Engineer: The target is a HEPN domain protein from Pseudomonadota.

Target sequence: MTSQTKKSVRELMEKARRAAKSADLLYKAGDFDGAANRSYYAMHDAAKAALLAIDAPCEVETIKTHHGLIAAFGLHVVKIGKVPAEFGRKLNEAENLRMIADYHGGQTSQAVAKQLVGTADAFAKEVEKRVTKTLGIGL

Starting minibinder: NDPPEVRKVLRFAQAVYNLHEMFAGLVAEEGTDENKAYLAMYRGILEQAYEALKEALKTYPGNKRLLDLKEKARVALAQ

Predicted structure:
Amino acid sequence: MTSQTKKSVRELMEKARRAAKSADLLYKAGDFDGAANRSYYAMHDAAKAALLAIDAPCEVETIKTHHGLIAAFGLHVVKIGKVPAEFGRKLNEAENLRMIADYHGGQTSQAVAKQLVGTADAFAKEVEKRVTKTLGIGL
Amino acid sequence: NDPPEVRKVLRFAQAVYNLHEMFAGLVAEEGTDENKAYLAMYRGILEQAYEALKEALKTYPGNKRLLDLKEKARVALAQ
């Protein structure tokens, strides 16, 4: 893996960790919409970092849709056993929860926000562990 | 080609249905208290989605996508 790719993976994981931390803080402050948004961005950036770290045969920077990212992560990370299958499910959970919130004018319930914050934290931590172990990238 | 209000209901109902079915499967495999609680939450939201589908069908009674998703929700809620 090139030095530039390692830098990109590190930057994405740092963004994912910051977003997951922000999601928890926003949830505790009662901003459930903000918490949900930060949770999704955390998982989005972590999934992109995983795809880059394994040199997936896709152009990660050009994935512009949520469904495209979910498909790429499932095919290139989950299916080949880089992370437990539940983490592909977690990404799908987040997308569906986002659509529930969108229906309510972007209003996210406390229960949905809590689930998203917990899911994002678990997802980012697992991806970080796998990236660190597999590539020896210090985060 | 669906009207915007129909697309909004379809997205919502499809998302809730997907979550309900995911957690129904998890409960069937390994019914932890946590997974049962999530299933119960999504079942409540699926009931709301079912009512939203019924309401949309009053205006668009022949819409195949609404009818199909309403039937899926009905079957899921019957379990």
């Amino acid at each position: 893996m090139t030095s530039q790719t390692k830098k990109s993976v590190r930057e994405l994981m740092e963004k994912a960790r910051r977003a997951a931390k922000s999601a928890d803080l926003l949830y505790k402050a009662g901003d459930f919409d903000g918490a949900a948004n930060r949770s999704y961005y955390a998982m989005h950036d972590a999934a992109k970092a995983a795809l880059l770290a394994i040199d997936a045969p896709c152009e990660v920077e050009t994935i512009k849709t949520h469904h495209g990212l979910i498909a790429a992560f499932g095919l290139h990370v989950v299916k080949i056993g880089k992370v437990p299958a539940e983490f592909g499910r977690k990404l799908n959970e987040a997308e569906n929860l986002r659509m529930i919130a969108d229906y309510h004018g972007g209003q996210t319930s406390q229960a949905v926000a809590k689930q998203l914050v917990g899911t994002a934290d678990a997802f980012a931590k697992e991806v970080e562990k796998r990236v660190t172990k597999t590539l020896g990238i210090g985060l | 080609n669906d009207p915007p209000e129909v697309r909004k209901v379809l997205r919502f109902a499809q998302a809730v249905y997907n979550l309900h079915e995911m957690f129904a499967g998890l409960v069937a495999e390994e019914g932890t208290d946590e997974n049962k609680a999530y299933l119960a939450m999504y079942r409540g939201i699926l009931e709301q989605a079912y009512e939203a589908l019924k309401e949309a069908l009053k205006t668009y009674p022949g819409n195949k996508r609404l009818l199909d998703l309403k039937e899926k929700a009905r079957v899921a809620l019957a379990q």

Analyst: All structures and binding outcomes here are computed predictions, not laboratory measurements.

Engineer: In the binder's first helix, Lys8 rests against target Tyr103, while Val9 and Leu26 graze target Tyr103 and Arg89, respectively. What do K8Q, V9N and L26R do?

Analyst: Predicted affinity falls sharply, and the binder has no reliable placement. Lost nonpolar contact may matter, but the edits cannot be separated.

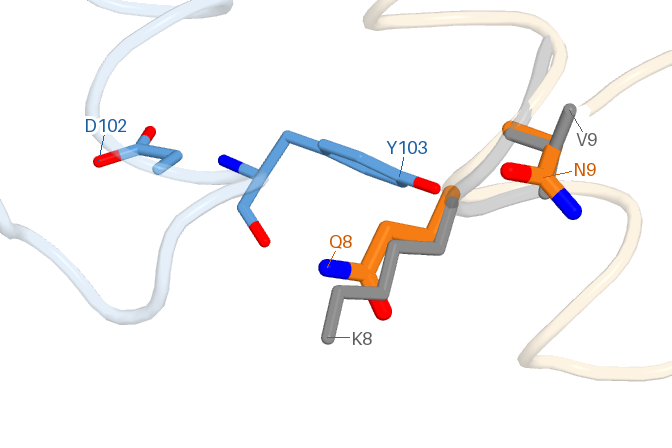
K8Q and V9N overlaid on the earlier pose near target Asp102 and Tyr103, with old side chains gray, new ones orange and target residues blue. Only one of the repeated predictions is pictured each time, with dashes for its possible hydrogen bonds; the text goes by what most predictions agree on, which may be fewer bonds.

Engineer: What about F12L, A15G and A52L? Binder Phe12 contacts target Ile100 and Tyr103, Ala15 meets target Asn96 and Met99, and Ala52, in the second helix, brushes target Tyr103.

Analyst: There is a large fall in predicted affinity, with no dependable pose. Leucine removes an aromatic face and glycine can loosen a helix, so either could contribute.

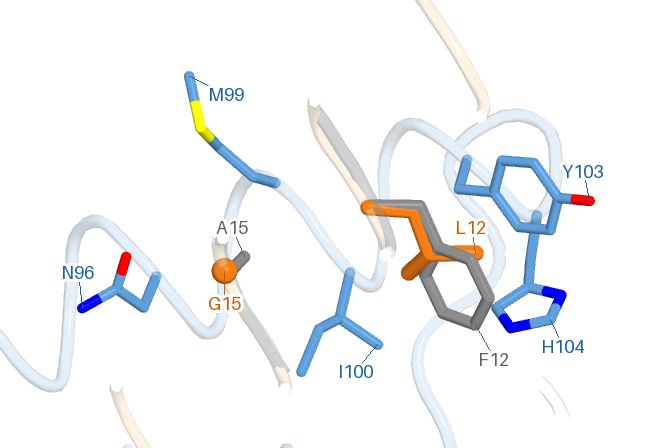
F12L and A15G overlaid on the earlier pose beside target Asn96, Met99, Ile100 and Tyr103.

Engineer: Binder Glu47, in the second helix, has no lasting target contact. How does E47K fare?

Analyst: Predicted affinity holds about level, so the start remains the running best. Lysine finds no steady partner either, which probably explains why the charge reversal is tolerated.

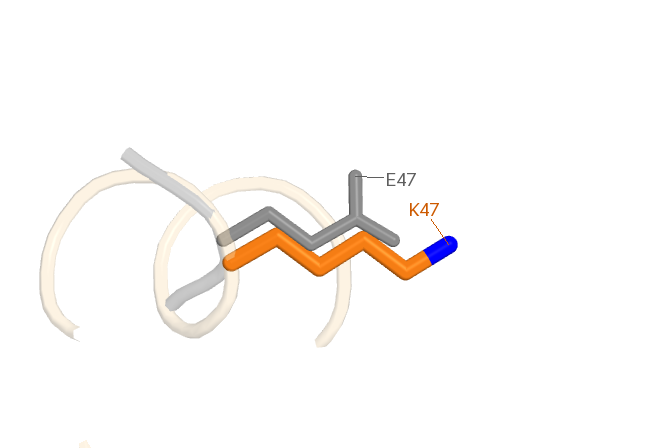
E47K, with no target residue near enough to draw.

Engineer: And K8R with F12L, where both original binder residues lean on target Tyr103, and Phe12 also on target Ile100?

Analyst: Predicted affinity falls steeply, leaving the placement uncertain. Both variants containing F12L suffer, suggesting that the ring matters, though neither isolates it.

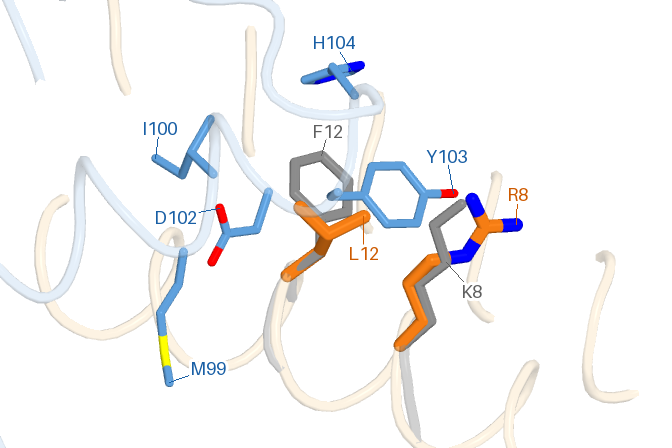
F12L and K8R overlaid on the earlier pose near target Ile100 and Tyr103.

Engineer: Leu19, in the binder's first helix, nestles among target Glu93, Asn96 and Leu97. What happens with L19F?

Analyst: This edit alone makes predicted affinity fall sharply. No trustworthy pose emerges; a rigid ring may be too bulky for a space that suits leucine.

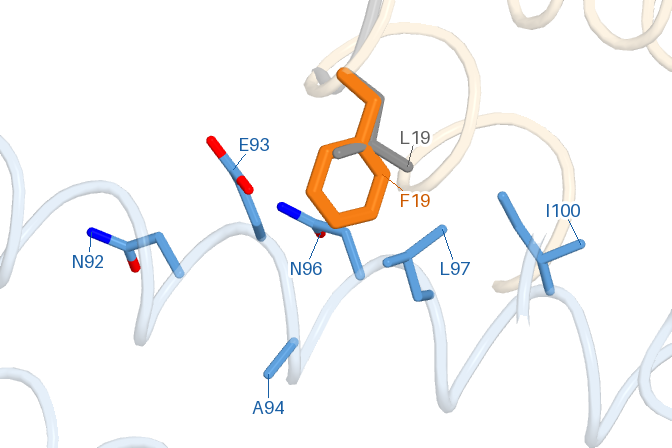
L19F overlaid on the earlier pose among target Glu93, Asn96 and Leu97.

Engineer: How about K8V with Y42H? Binder Lys8 meets target Tyr103, while Tyr42, in the second helix, contacts target Leu97 and hydrogen-bonds to target Gln115.

Analyst: Predicted affinity falls a long way, and the new contacts are uncertain. Histidine may lack tyrosine's reach, but shortening position 8 could also contribute.

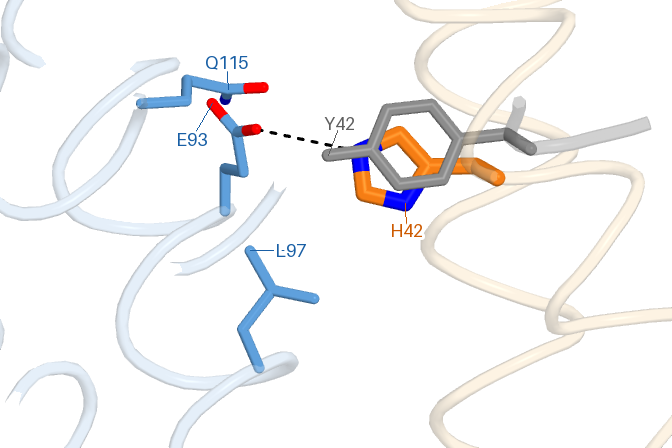
Y42H near target Glu93, Leu97 and Gln115.

Engineer: Binder Phe23 lies against target Glu93, and Ala52 skims target Tyr103. What comes of F23L and A52R?

Analyst: The result is a steep fall in predicted affinity, without a settled pose. Either losing the ring or crowding in a long, charged arginine could be responsible.

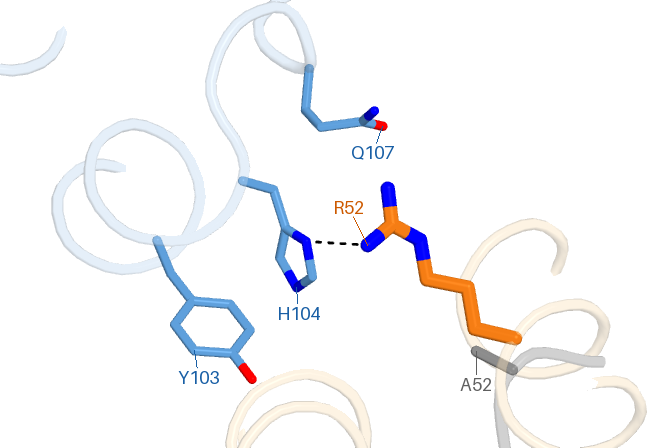
A52R near target Tyr103, His104 and Gln107.

Engineer: Suppose L19F comes with F23W, enlarging two binder residues that touch target Glu93?

Analyst: Predicted affinity falls, though less than with L19F alone. The placement is unreliable, so contacts cannot explain why tryptophan softens the loss.

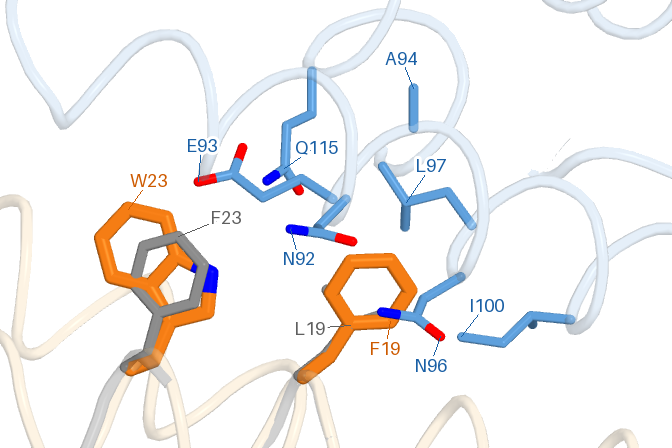
L19F and F23W overlaid on the earlier pose near target Glu93, Asn96 and Leu97.

Engineer: And L19Y, at the binder leucine between target Glu93, Asn96 and Leu97?

Analyst: Again predicted affinity falls, with no clear binding arrangement. As with phenylalanine, an aromatic ring seems to fit this spot poorly.

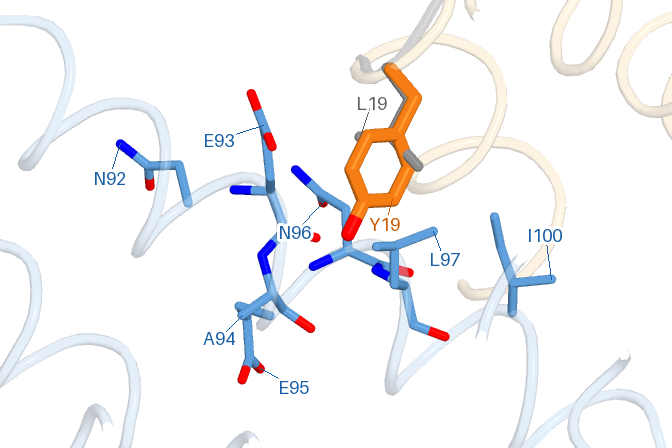
L19Y overlaid on the earlier pose among target Glu93, Asn96 and Leu97.

Engineer: What of A15T, V16M and M22L? In the binder's first helix, Ala15 contacts target Asn96 and Met99, Val16 target Ile100, and Met22 target Arg89.

Analyst: Predicted affinity is about unchanged, and the running best stays. The binder sits differently, however: Thr15 grazes target Leu26, Gly34 and Arg38, Met16 lies against target Arg38, and Leu22 meets target Leu25 and Ala29. The tie therefore does not show that these edits suit the original site.

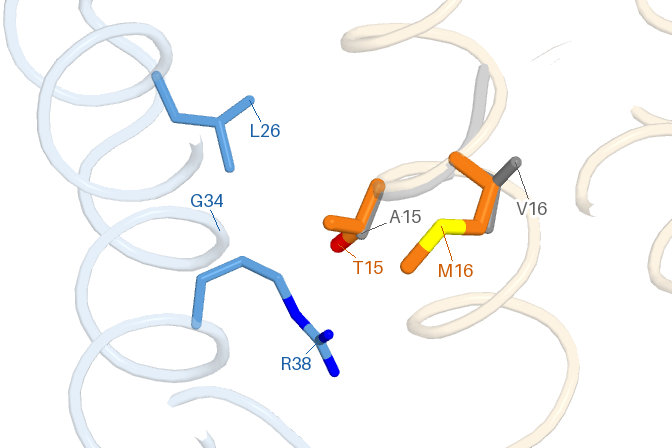
A15T and V16M near target Leu26, Gly34 and Arg38, with the old binder overlaid on the new pose.

Engineer: Binder Arg11 just reaches target Met99, and Phe12 covers target Ile100 and Tyr103. What do R11T and F12I give?

Analyst: Predicted affinity falls heavily, and no pose is convincing. This again fits a need for the ring at position 12, although R11T may share the blame.

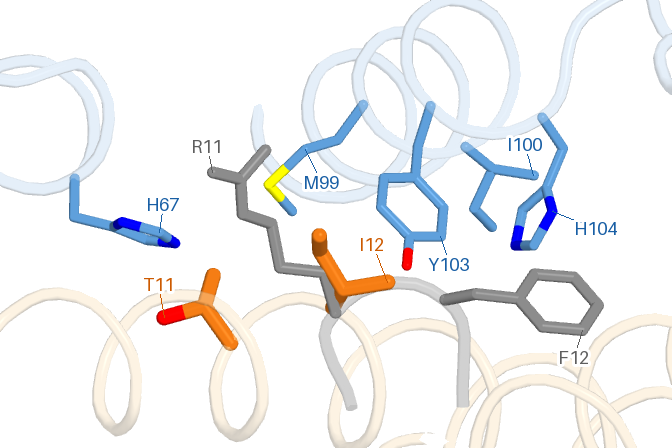
F12I and R11T near target Met99, Ile100 and Tyr103.

Engineer: What about K8M, V9W and L19Y? Binder Lys8 and, faintly, Val9 touch target Tyr103, while Leu19 contacts target Glu93, Asn96 and Leu97.

Analyst: Predicted affinity falls sharply, with the placement unresolved. The loss exceeds that of L19Y alone, suggesting an added cost from one or both of the other edits.

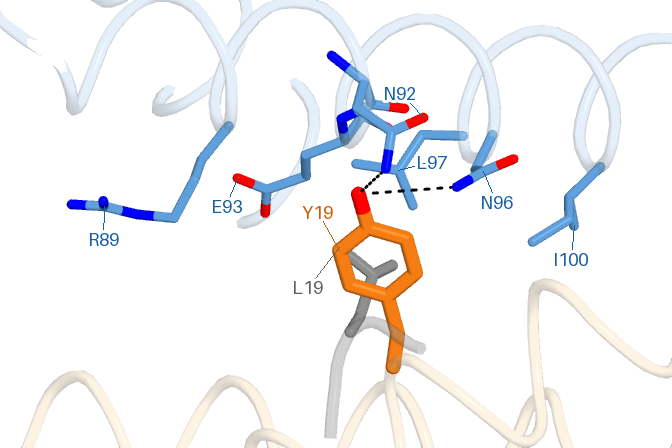
L19Y near target Glu93, Asn96 and Leu97.

Engineer: Binder Val16 presses on target Ile100. How does V16A fare?

Analyst: Predicted affinity rises greatly, making this the running best. Ala16 only brushes target Ile100, but binder Ala15 and Ile45 now settle against that residue. The hydrogen bond to target Gln115 passes from binder Tyr42 to Tyr38. Valine probably held the surfaces apart, and trimming it lets its neighbors close in.

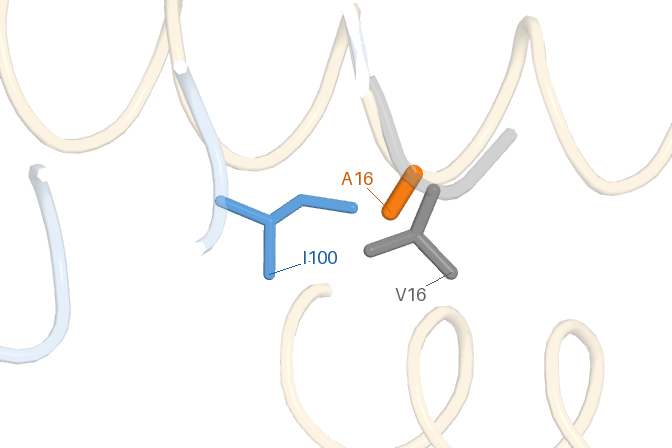
V16A beside target Ile100.

Engineer: With V16A carried forward, what do F23Y, Y38K and Q48E do? Binder Phe23 contacts target Glu93; in the second helix, Tyr38 hydrogen-bonds to target Gln115 and Gln48 grazes target His104.

Analyst: Predicted affinity rises, and all three join the running best. Tyr23 adds a hydrogen bond to target Glu93, Glu48 makes one to target His104, and Lys38 keeps the bond to target Gln115. The added polar pairings plausibly help, though no edit is isolated.

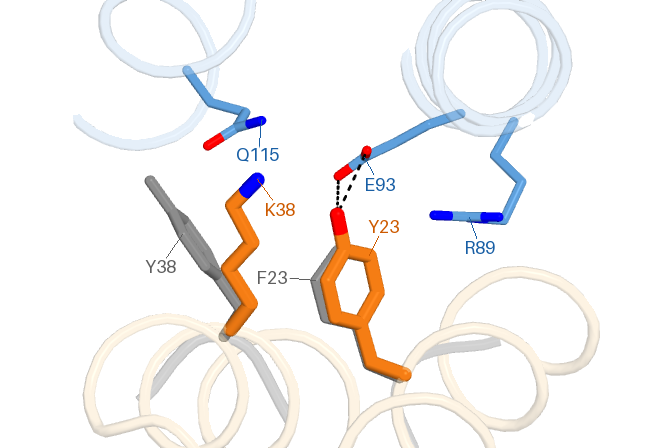
Y38K and F23Y with target Arg89, Glu93 and Gln115.

Engineer: Val75, in the binder's third helix, makes no consistent target contact. What does V75K do?

Analyst: It leaves predicted affinity about the same and is not kept. Lysine also stays off the interface, the likely reason.

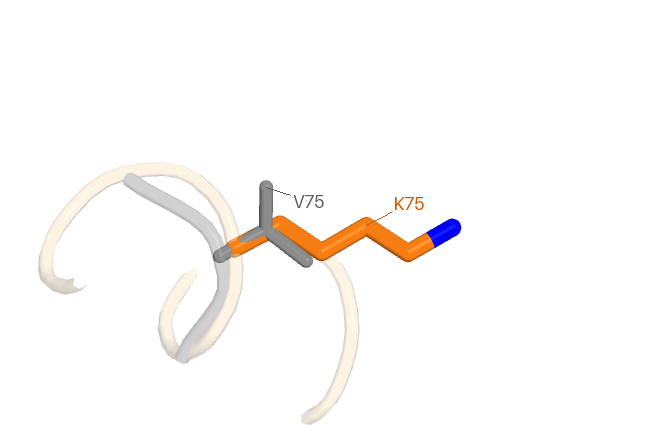
V75K, with no target residue within drawing range.

Engineer: And V9N alone, where the binder's valine lightly touches target Tyr103?

Analyst: Predicted affinity hardly moves, so Val9 stays. Asparagine makes the same glancing contact. That points toward K8Q or L26R in the first variant, although the background now differs.

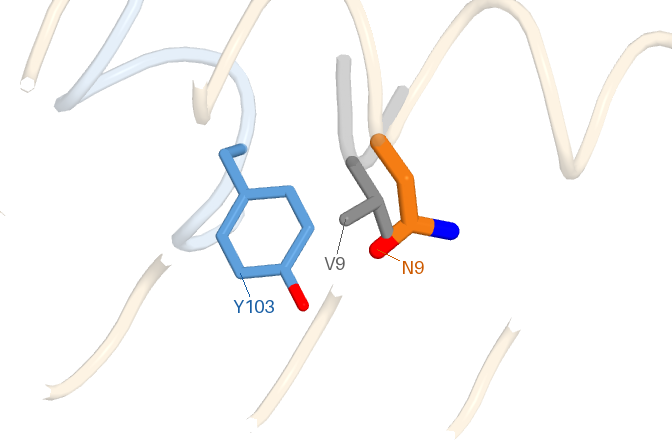
V9N beside target Tyr103.

Engineer: Binder Ala16 skims target Ile100. What follows from A16R?

Analyst: Predicted affinity falls drastically, and the binder lacks a credible pose. Alanine stays. Together with its advantage over valine, this suggests there is little room here, though arginine's charge may also count.

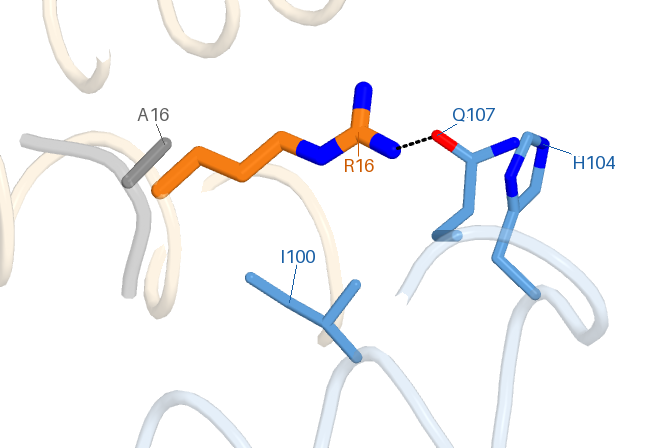
A16R near target Ile100, His104 and Gln107.

Engineer: In the binder's second helix, Lys38 hydrogen-bonds to target Gln115 and Ile45 rests on target Ile100. What about K38L with I45F?

Analyst: Predicted affinity rises, giving a new running best. Leu38 loses the hydrogen bond but still contacts target Gln115, while Phe45 spans target Ile100 and Val112. Binder Asn18, Leu19 and Met41 also pick up contacts with target Asn96, Ile100 and Ala111, respectively. Broader nonpolar packing probably outweighs the lost bond, but neither edit can take sole credit.

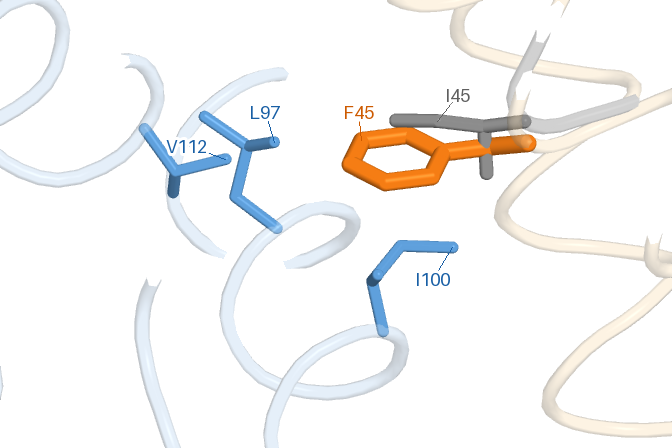
I45F with target Leu97, Ile100 and Val112.

Engineer: Which design is best overall?

Analyst: That last variant, whose predicted affinity is far above the start's and whose interface is modelled with confidence. Relative to the start, it carries V16A, F23Y, Y38L, I45F and Q48E.

Final sequence: NDPPEVRKVLRFAQAAYNLHEMYAGLVAEEGTDENKALLAMYRGFLEEAYEALKEALKTYPGNKRLLDLKEKARVALAQ

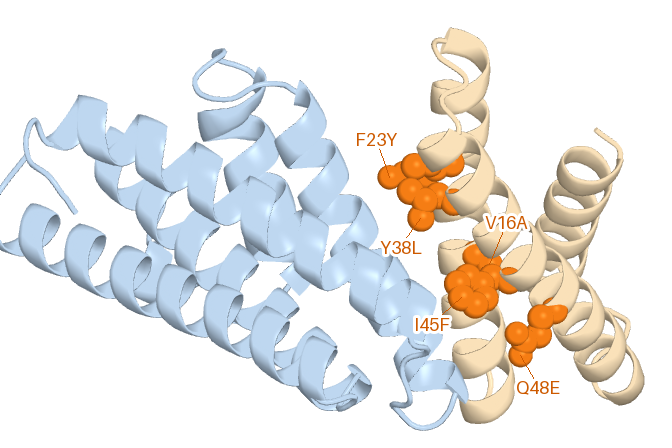
The whole final complex, with the target pale blue, the binder pale orange and side chains that differ from the start as orange spheres.

Engineer: What does this target want from a binder?

Analyst: The predictions favor close nonpolar packing around target Ile100, supplied by binder Phe12, Ala15, Leu19 and Phe45. Single edits give the clearest preferences: a small alanine at binder position 16, and leucine over an aromatic ring at 19. Grouped edits suggest keeping Phe12, which joins binder Lys8 against target Tyr103.

Around that core, the favored design has hydrogen bonds from binder Tyr23 and Tyr42 to target Glu93, from binder Asn18 to target Asn96, and from binder Glu48 to target His104. Nonpolar side chains line the edges, with binder Met22 and Leu26 on target Arg89, Leu38 on target Gln115, and Met41 on target Ala111 and Val112.

The predictions argue against bulk at binder position 16 in this pose, rings at 19 and, less certainly, shrinking the aromatics at 12, 23 and 42. They show little to gain from lysines placed away from the interface.